Side-chain swaps in a minibinder against D-ribose pyranase

The target was a bacterial D-ribose pyranase.

Target sequence: MNEWQNTDGELDDLTEELDELLPMLGHRNWLLITDMAFPALSGAGVQTLWAETDILSVLDLVLDLLNEYQHIRPRVWLDAELDFVQDDWAQGISEFRQALAERLRDLPVYRLPHEQLIAQVDEAAQRFQVVIIKTATLLPYTSVFLELDCAYWDSEREALLRATMG

Starting binder sequence: SRIEAELAALRKNAFLLLQSYFRVKKLRKRGGGDRERAELRRDFDRHFDEVRRIISRSAEDHAAIRELFRSSAIVRLAYQKWQRDFGGSL

Predicted starting complex, target first:
């Protein structure tokens, strides 16, 4: 119990901000957890929060919080480039990939080239809110793109409804 | 299982405890009357008591509790607030 004491102080303010934001978000909204160099998106719907910690710590908090809300669940998108970055180029990237995969093993995970993910999020930001949590992580292509989906509906039920409507 | 249900309950009450703490924090900034403070105190105490009860029932499974504290920032932050601001001083 004592080894965890007080190293999470930077997450206190972030948790409070997310608790105010997440009830207001729904499907078609995005929540991004980004490395430090992630570009500032200019869309009117973009809101950026700062977390002076790493992506994995923020992801742990975000997944815990999303589990407590009954209306949204995440679909995860990752930069396809991440799978090809070598330790010689970015020290610690293999350990990051392993730790990320463990956290995401029970979630739907999709991959797209970085520029395609940016374009998808930028388009969403024109009409819908996008929340970016910028972290202090200094590893390339490590951003986690959470597409928020309705937690009480799915594509199977949607298909059944459409068939019923004729 | 029973252990999974107890860990889920612990995580839920830790989250509610944190929400109660955030309400207190806002009250301190804007000011509030005795009635509002008492209501927040009761909410905080309710979730604190449930967290304590769950931990007491699960004491024999230290590994699962340790893993939850290691992996969940919500649980760690809630325990920290319990010890430092309201719950721990009770």
């Amino acid at each position: 119990m004592n080894e965890w004491q007080n190293t999470d102080g930077e997450l206190d303010d972030l948790t409070e901000e997310l608790d105010e934001l997440l009830p207001m978000l729904g499907h078609r909204n995005w929540l991004l957890i980004t490395d430090m160099a992630f570009p500032a998106l200019s869309g009117a719907g973009v809101q950026t929060l700062w977390a002076e910690t790493d992506i994995l710590s923020v992801l742990d908090l975000v997944l815990d919080l999303l589990n407590e809300y009954q209306h949204i669940r995440p679909r995860v998108w990752l930069d396809a480039e991440l799978d090809f970055v070598q330790d010689d180029w970015a020290q610690g990237i293999s350990e990051f990939r392993q730790a990320l995969a463990e956290r995401l093993r029970d979630l739907p995970v999709y991959r797209l080239p970085h520029e395609q993910l940016i374009a998808q999020v930028d388009e969403a930001a024109q009409r819908f809110q996008v929340v970016i949590i910028k972290t202090a992580t200094l590893l390339p292509y490590t951003s986690v793109f959470l597409e928020l989906d309705c937690a009480y509906w799915d594509s199977e039920r949607e298909a059944l409804l459409r068939a019923t409507m004729g | 299982s029973r252990i999974e249900a107890e860990l889920a309950a612990l995580r839920k009450n830790a989250f509610l405890l944190l929400q109660s703490y955030f309400r207190v924090k806002k009250l301190r900034k804007r000011g509030g009357g005795d009635r509002e403070r008492a209501e927040l105190r009761r909410d905080f105490d309710r979730h604190f008591d449930e967290v304590r009860r769950i931990i007491s029932r699960s004491a024999e499974d230290h590994a699962a509790i340790r893993e939850l504290f290691r992996s969940s920032a919500i649980v760690r932050l809630a325990y920290q607030k319990w010890q430092r601001d309201f719950g721990g001083s009770l």

All structures and outcomes here came from computational predictions, not from experiments.

The first variant combined L18I in the binder's helix 1 with R84Q in helix 4, and it underperformed the starting sequence in silico by a wide margin. L18 had only grazed the target's T15, and R84 had no lasting contact, yet the variant could not be placed reliably on the target. Those sparse contacts did not explain the loss.

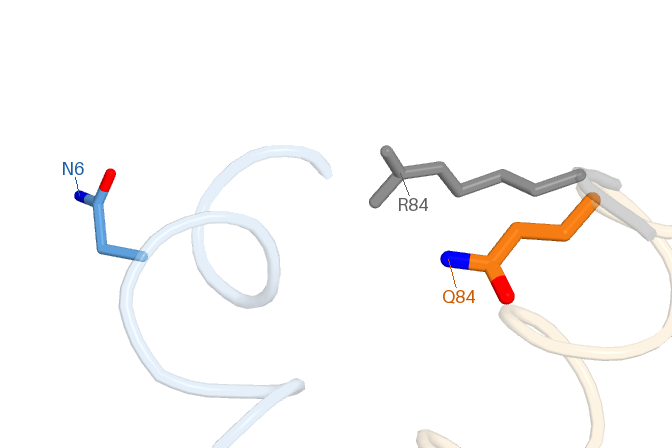
R84Q near target N6, with the old side chain in gray, the new one in orange and the target's residues in blue. These views use one predicted model apiece and draw its polar contacts as dashes; a bond that most other predictions lack is treated as absent in the text.

Pairing F15A with Q80F also underperformed heavily. F15, in helix 1, had rested against the target's L65, E68 and Y69, while Q80, in helix 4, just brushed target W4. No convincing binding pose remained. Removing the aromatic ring was a plausible cause, though the two swaps were not separated.

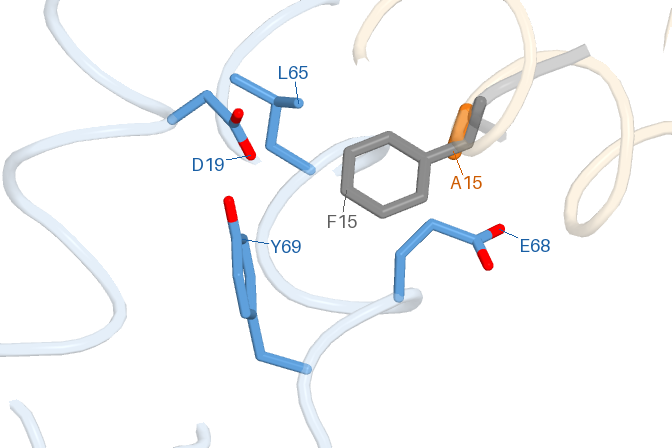
F15A overlaid on the earlier design's pose, beside target D19, L65, E68 and Y69.

Y79H with Q80E, both in helix 4, badly underperformed the parent sequence and left the pose uncertain. Y79 had packed against W4 in the target's N-terminal loop. Histidine offered that tryptophan a smaller, more polar ring, and glutamate brought negative charge toward an acidic target, so either could have hurt.

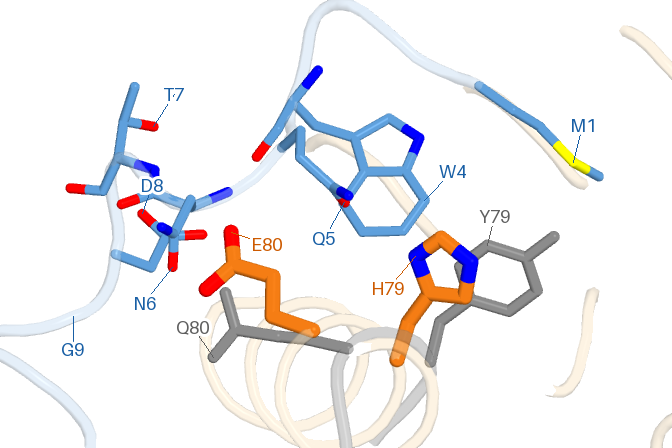
Q80E and Y79H overlaid on the earlier design's pose, near target residues including W4, N6 and D8.

A73P, at the start of helix 4, outperformed the starting design in silico and became the parent sequence. Alanine had touched only the target's L61, whereas proline reached L11, D60, L61 and D64. The binder also gained hydrogen bonds from the I74 backbone to target D64 and from Q80 to target D8. Proline is well tolerated in a helix's first turn, and here it may have steadied the backbone while adding nonpolar surface.

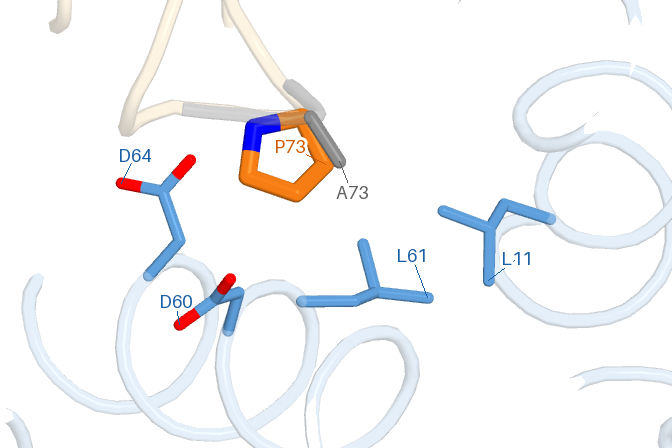
A73P among target L11, D60, L61 and D64.

With R11L in helix 1, the binder underperformed severely. Arginine had formed a salt bridge with the target's D64, and the leucine variant had no dependable pose. A shorter, uncharged side chain could not pair with that carboxylate, which probably mattered in this arrangement.

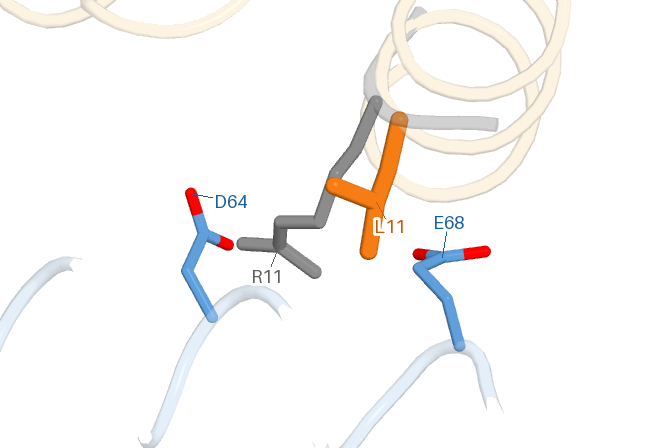
R11L overlaid on the earlier design's pose, near target D64 and E68.

F15Q on its own underperformed the parent sequence by a large margin. The binder no longer settled convincingly on the target. Glutamine's flexible, polar side chain was presumably a poor substitute for a flat ring lying against the target's L65, E68 and Y69.

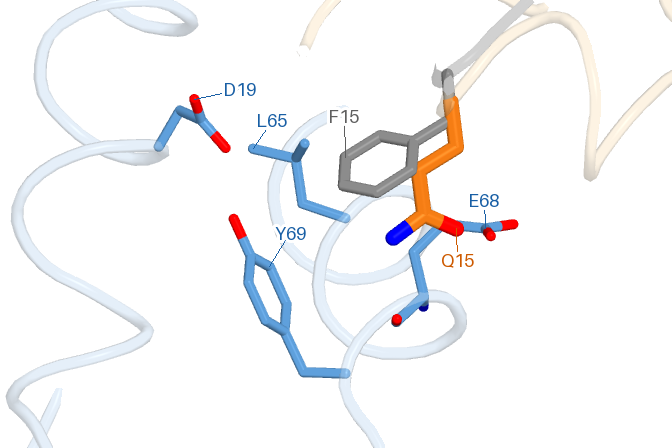
F15Q overlaid on the earlier design's pose, beside target D19, L65, E68 and Y69.

F15N likewise underperformed sharply, with no reliable pose. Asparagine is shorter still and tends to weaken helices. Alanine, glutamine and asparagine all lacked phenylalanine's broad hydrophobic face, the simplest explanation for their shared result.

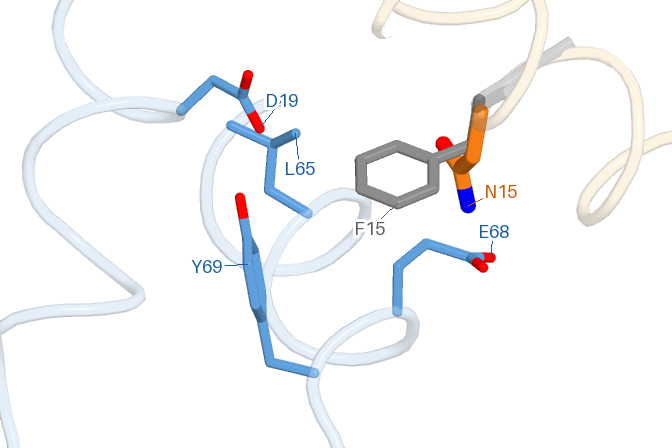
F15N overlaid on the earlier design's pose, beside target D19, L65, E68 and Y69.

The next variant carried S72M and P73R, and it greatly underperformed in silico. S72, in the loop before helix 4, had hydrogen-bonded to the target's D64, and P73 had fitted against L11, D60, L61 and D64. With both replaced, the placement became uncertain. This junction may have needed compact residues, even with acidic partners available for an arginine.

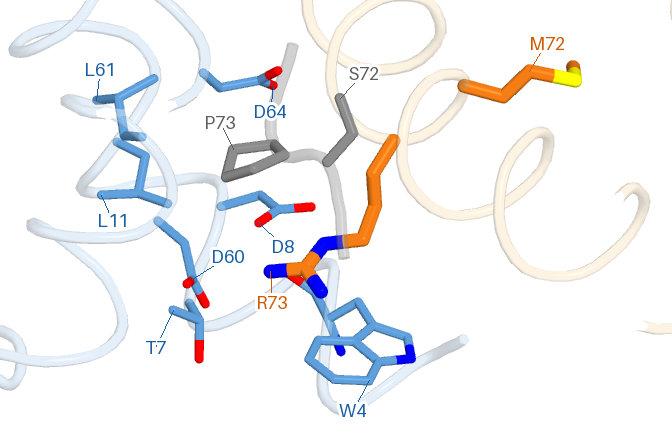
P73R and S72M overlaid on the earlier design's pose, near target residues including L11, D60, L61 and D64.

V75K in helix 4 underperformed the parent sequence, plainly but less drastically. Valine had hardly reached the target's D64, whereas lysine formed salt bridges with D64 and E68, and binder K25 gained one with target D13. However, the binder lost its bridges from R11 to D64 and from R76 to D8, along with P73's packing against L11. The new lysine may have competed with R11 and shifted the binder, trading away existing contacts for its own.

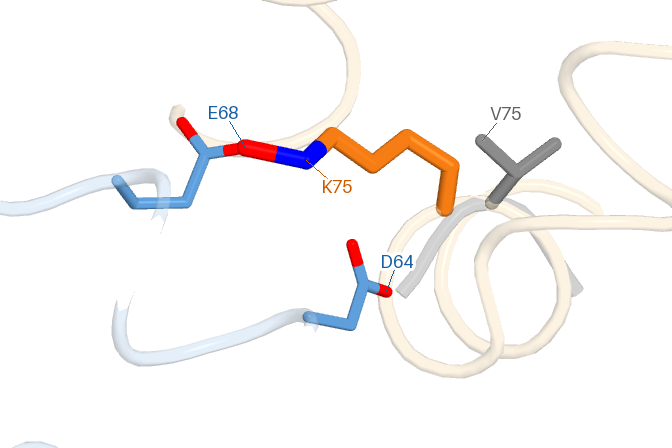
V75K beside target D64 and E68.

F22R together with R76I underperformed by a long way, leaving no trustworthy pose. F22, in helix 1, had covered the target's T15, E16 and D19. R76, in helix 4, had packed against target W4 and paired with D8. The variant gave up both an aromatic contact and a salt bridge, and their shares of the loss could not be distinguished.

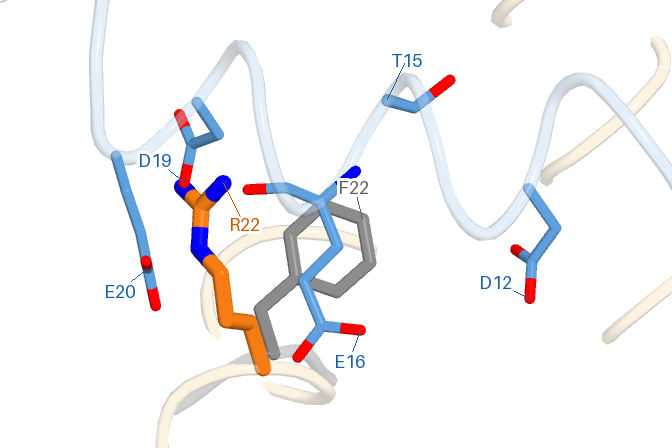
F22R overlaid on the earlier design's pose, near target D12, T15, E16, D19 and E20.

H62K in helix 3, combined with K81F in helix 4, strongly outperformed the parent sequence and replaced it. H62 had made no persistent contact, but K62 formed a salt bridge with the target's E3 and lay against W4. At position 81, a salt bridge to target D12 gave way to phenylalanine packing against the same residue. Binder I55 and I65 also came to rest on W4, and R66 paired with E3.

Some packing disappeared, namely binder F22 against D19, K25 against E16 and P73 against L11. Fuller enclosure of the target's tryptophan probably outweighed that, although this variant alone could not show which swap was responsible.

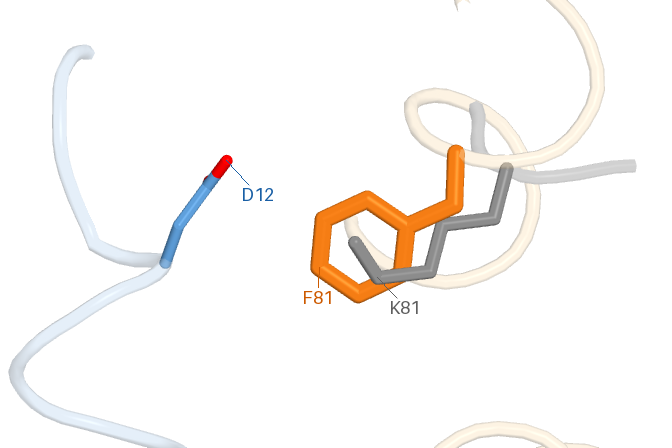
K81F against target D12.

Combining K26H with Y79W made the binder underperform markedly, with no well-defined pose. K26, in helix 1, had formed a salt bridge with the target's E20, which a shorter and mostly neutral histidine would struggle to keep. Tryptophan at 79 might also have crowded target W4, where tyrosine had fitted. Neither explanation was tested separately.

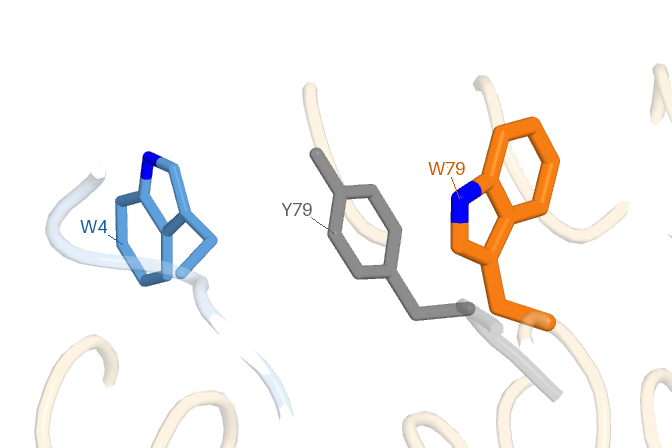
Y79W overlaid on the earlier design's pose, beside target W4.

F15N, this time with R66K in helix 3, heavily underperformed in silico. Again the binder could not be positioned reliably. R66 had paired with the target's E3 and packed against W4, and lysine kept the charge without the flat guanidinium group. Since F15N alone had already caused a large drop by removing the ring from target L65 and Y69, the result said little about R66K.

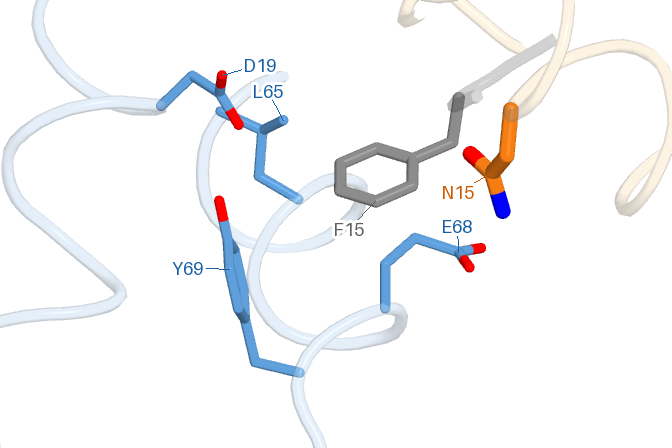
F15N overlaid on the earlier design's pose, beside target D19, L65, E68 and Y69.

K12H in helix 1 and H47F in helix 2 together outperformed the parent sequence, and both were carried forward. K12 had by then been only marginally in touch with the target's E68, whereas H12 hydrogen-bonded to it. Binder F22, K25 and K26 gained packing against target D19, E16 and E20, respectively, while binder Q19 lost its hydrogen bond to D19. Position 47 made no sustained target contact with either side chain, so any effect there was presumably indirect, perhaps through the fold. Neither swap could be credited alone.

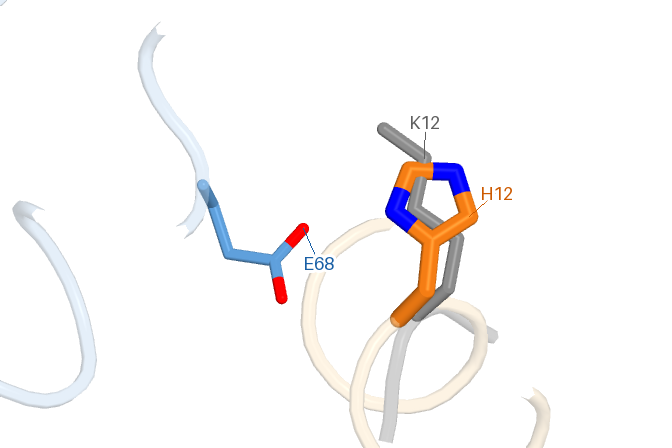
K12H beside target E68.

Restoring histidine with K62H performed on a par with the parent sequence, which was kept. H62 still packed against the target's W4 and reached E3 through a hydrogen bond instead of a salt bridge. A full positive charge therefore seemed unnecessary here. That hinted that K81F had driven the earlier paired gain, although the binder had since changed elsewhere.

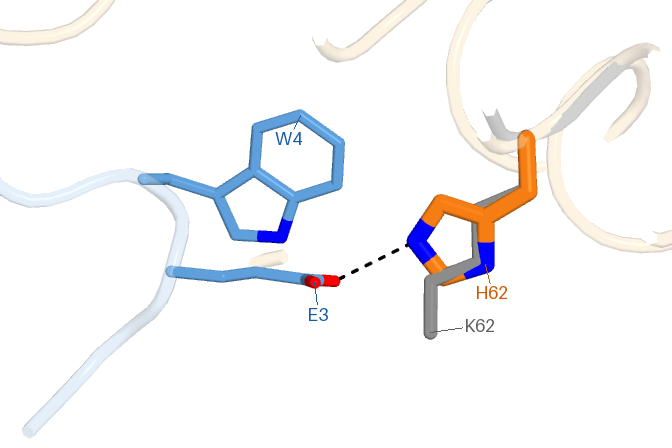
K62H beside target E3 and W4.

F69H in helix 3 roughly matched the parent sequence in silico and was not adopted. Histidine preserved phenylalanine's packing against the target's W4 and added a hydrogen bond to that residue's backbone, while binder K62 lost its own packing there. The gain and loss may have cancelled.

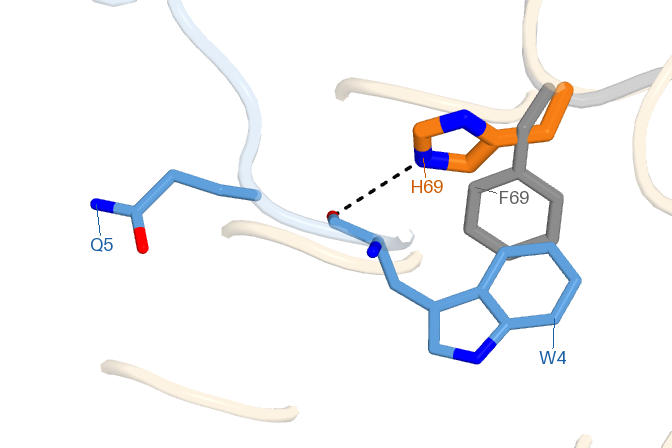
F69H beside target W4 and Q5.

The best design overall carried K12H, H47F, H62K, A73P and K81F. It far outperformed the starting sequence in silico and had a confidently predicted interface.

Final binder sequence: SRIEAELAALRHNAFLLLQSYFRVKKLRKRGGGDRERAELRRDFDRFFDEVRRIISRSAEDKAAIRELFRSSPIVRLAYQFWQRDFGGSL

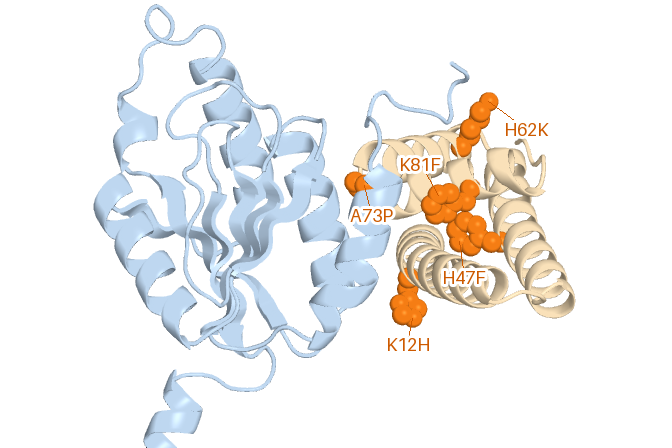
The whole final complex, with the target in pale blue, the binder in pale orange and the side chains that differ from the start as orange spheres.

The predictions favored a binder that enclosed the target's W4 with nonpolar surface. In the final model that came from I55, I65, F69, Y79 and L90, along with the long side chains of K62 and R66. Histidine also served at 62 or 69. On the target's helices, the clearest preference was for a large hydrophobic ring at binder position 15, against L65 and Y69. Compact S72 and P73, followed by I74, suited the surface around target L61 and D64, while F22, L77 and F81 covered the stretch from target D12 to D19.

Around that packing, the models favored well-placed partners for the target's acids: binder K25 for E16, K26 for E20, K62 and R66 for E3, R76 for D8, R84 for D12, and a hydrogen bond from H12 to E68. R11 also appeared worth keeping, though its bridge to D64 was absent from the final interface.

The predictions argued against small or polar residues at binder position 15, leucine at 11, lysine at 75 and long side chains at both 72 and 73. Even on this acidic target, more salt bridges at a position did not guarantee better predicted binding, so each new charge was best judged by what happened to the contacts around it.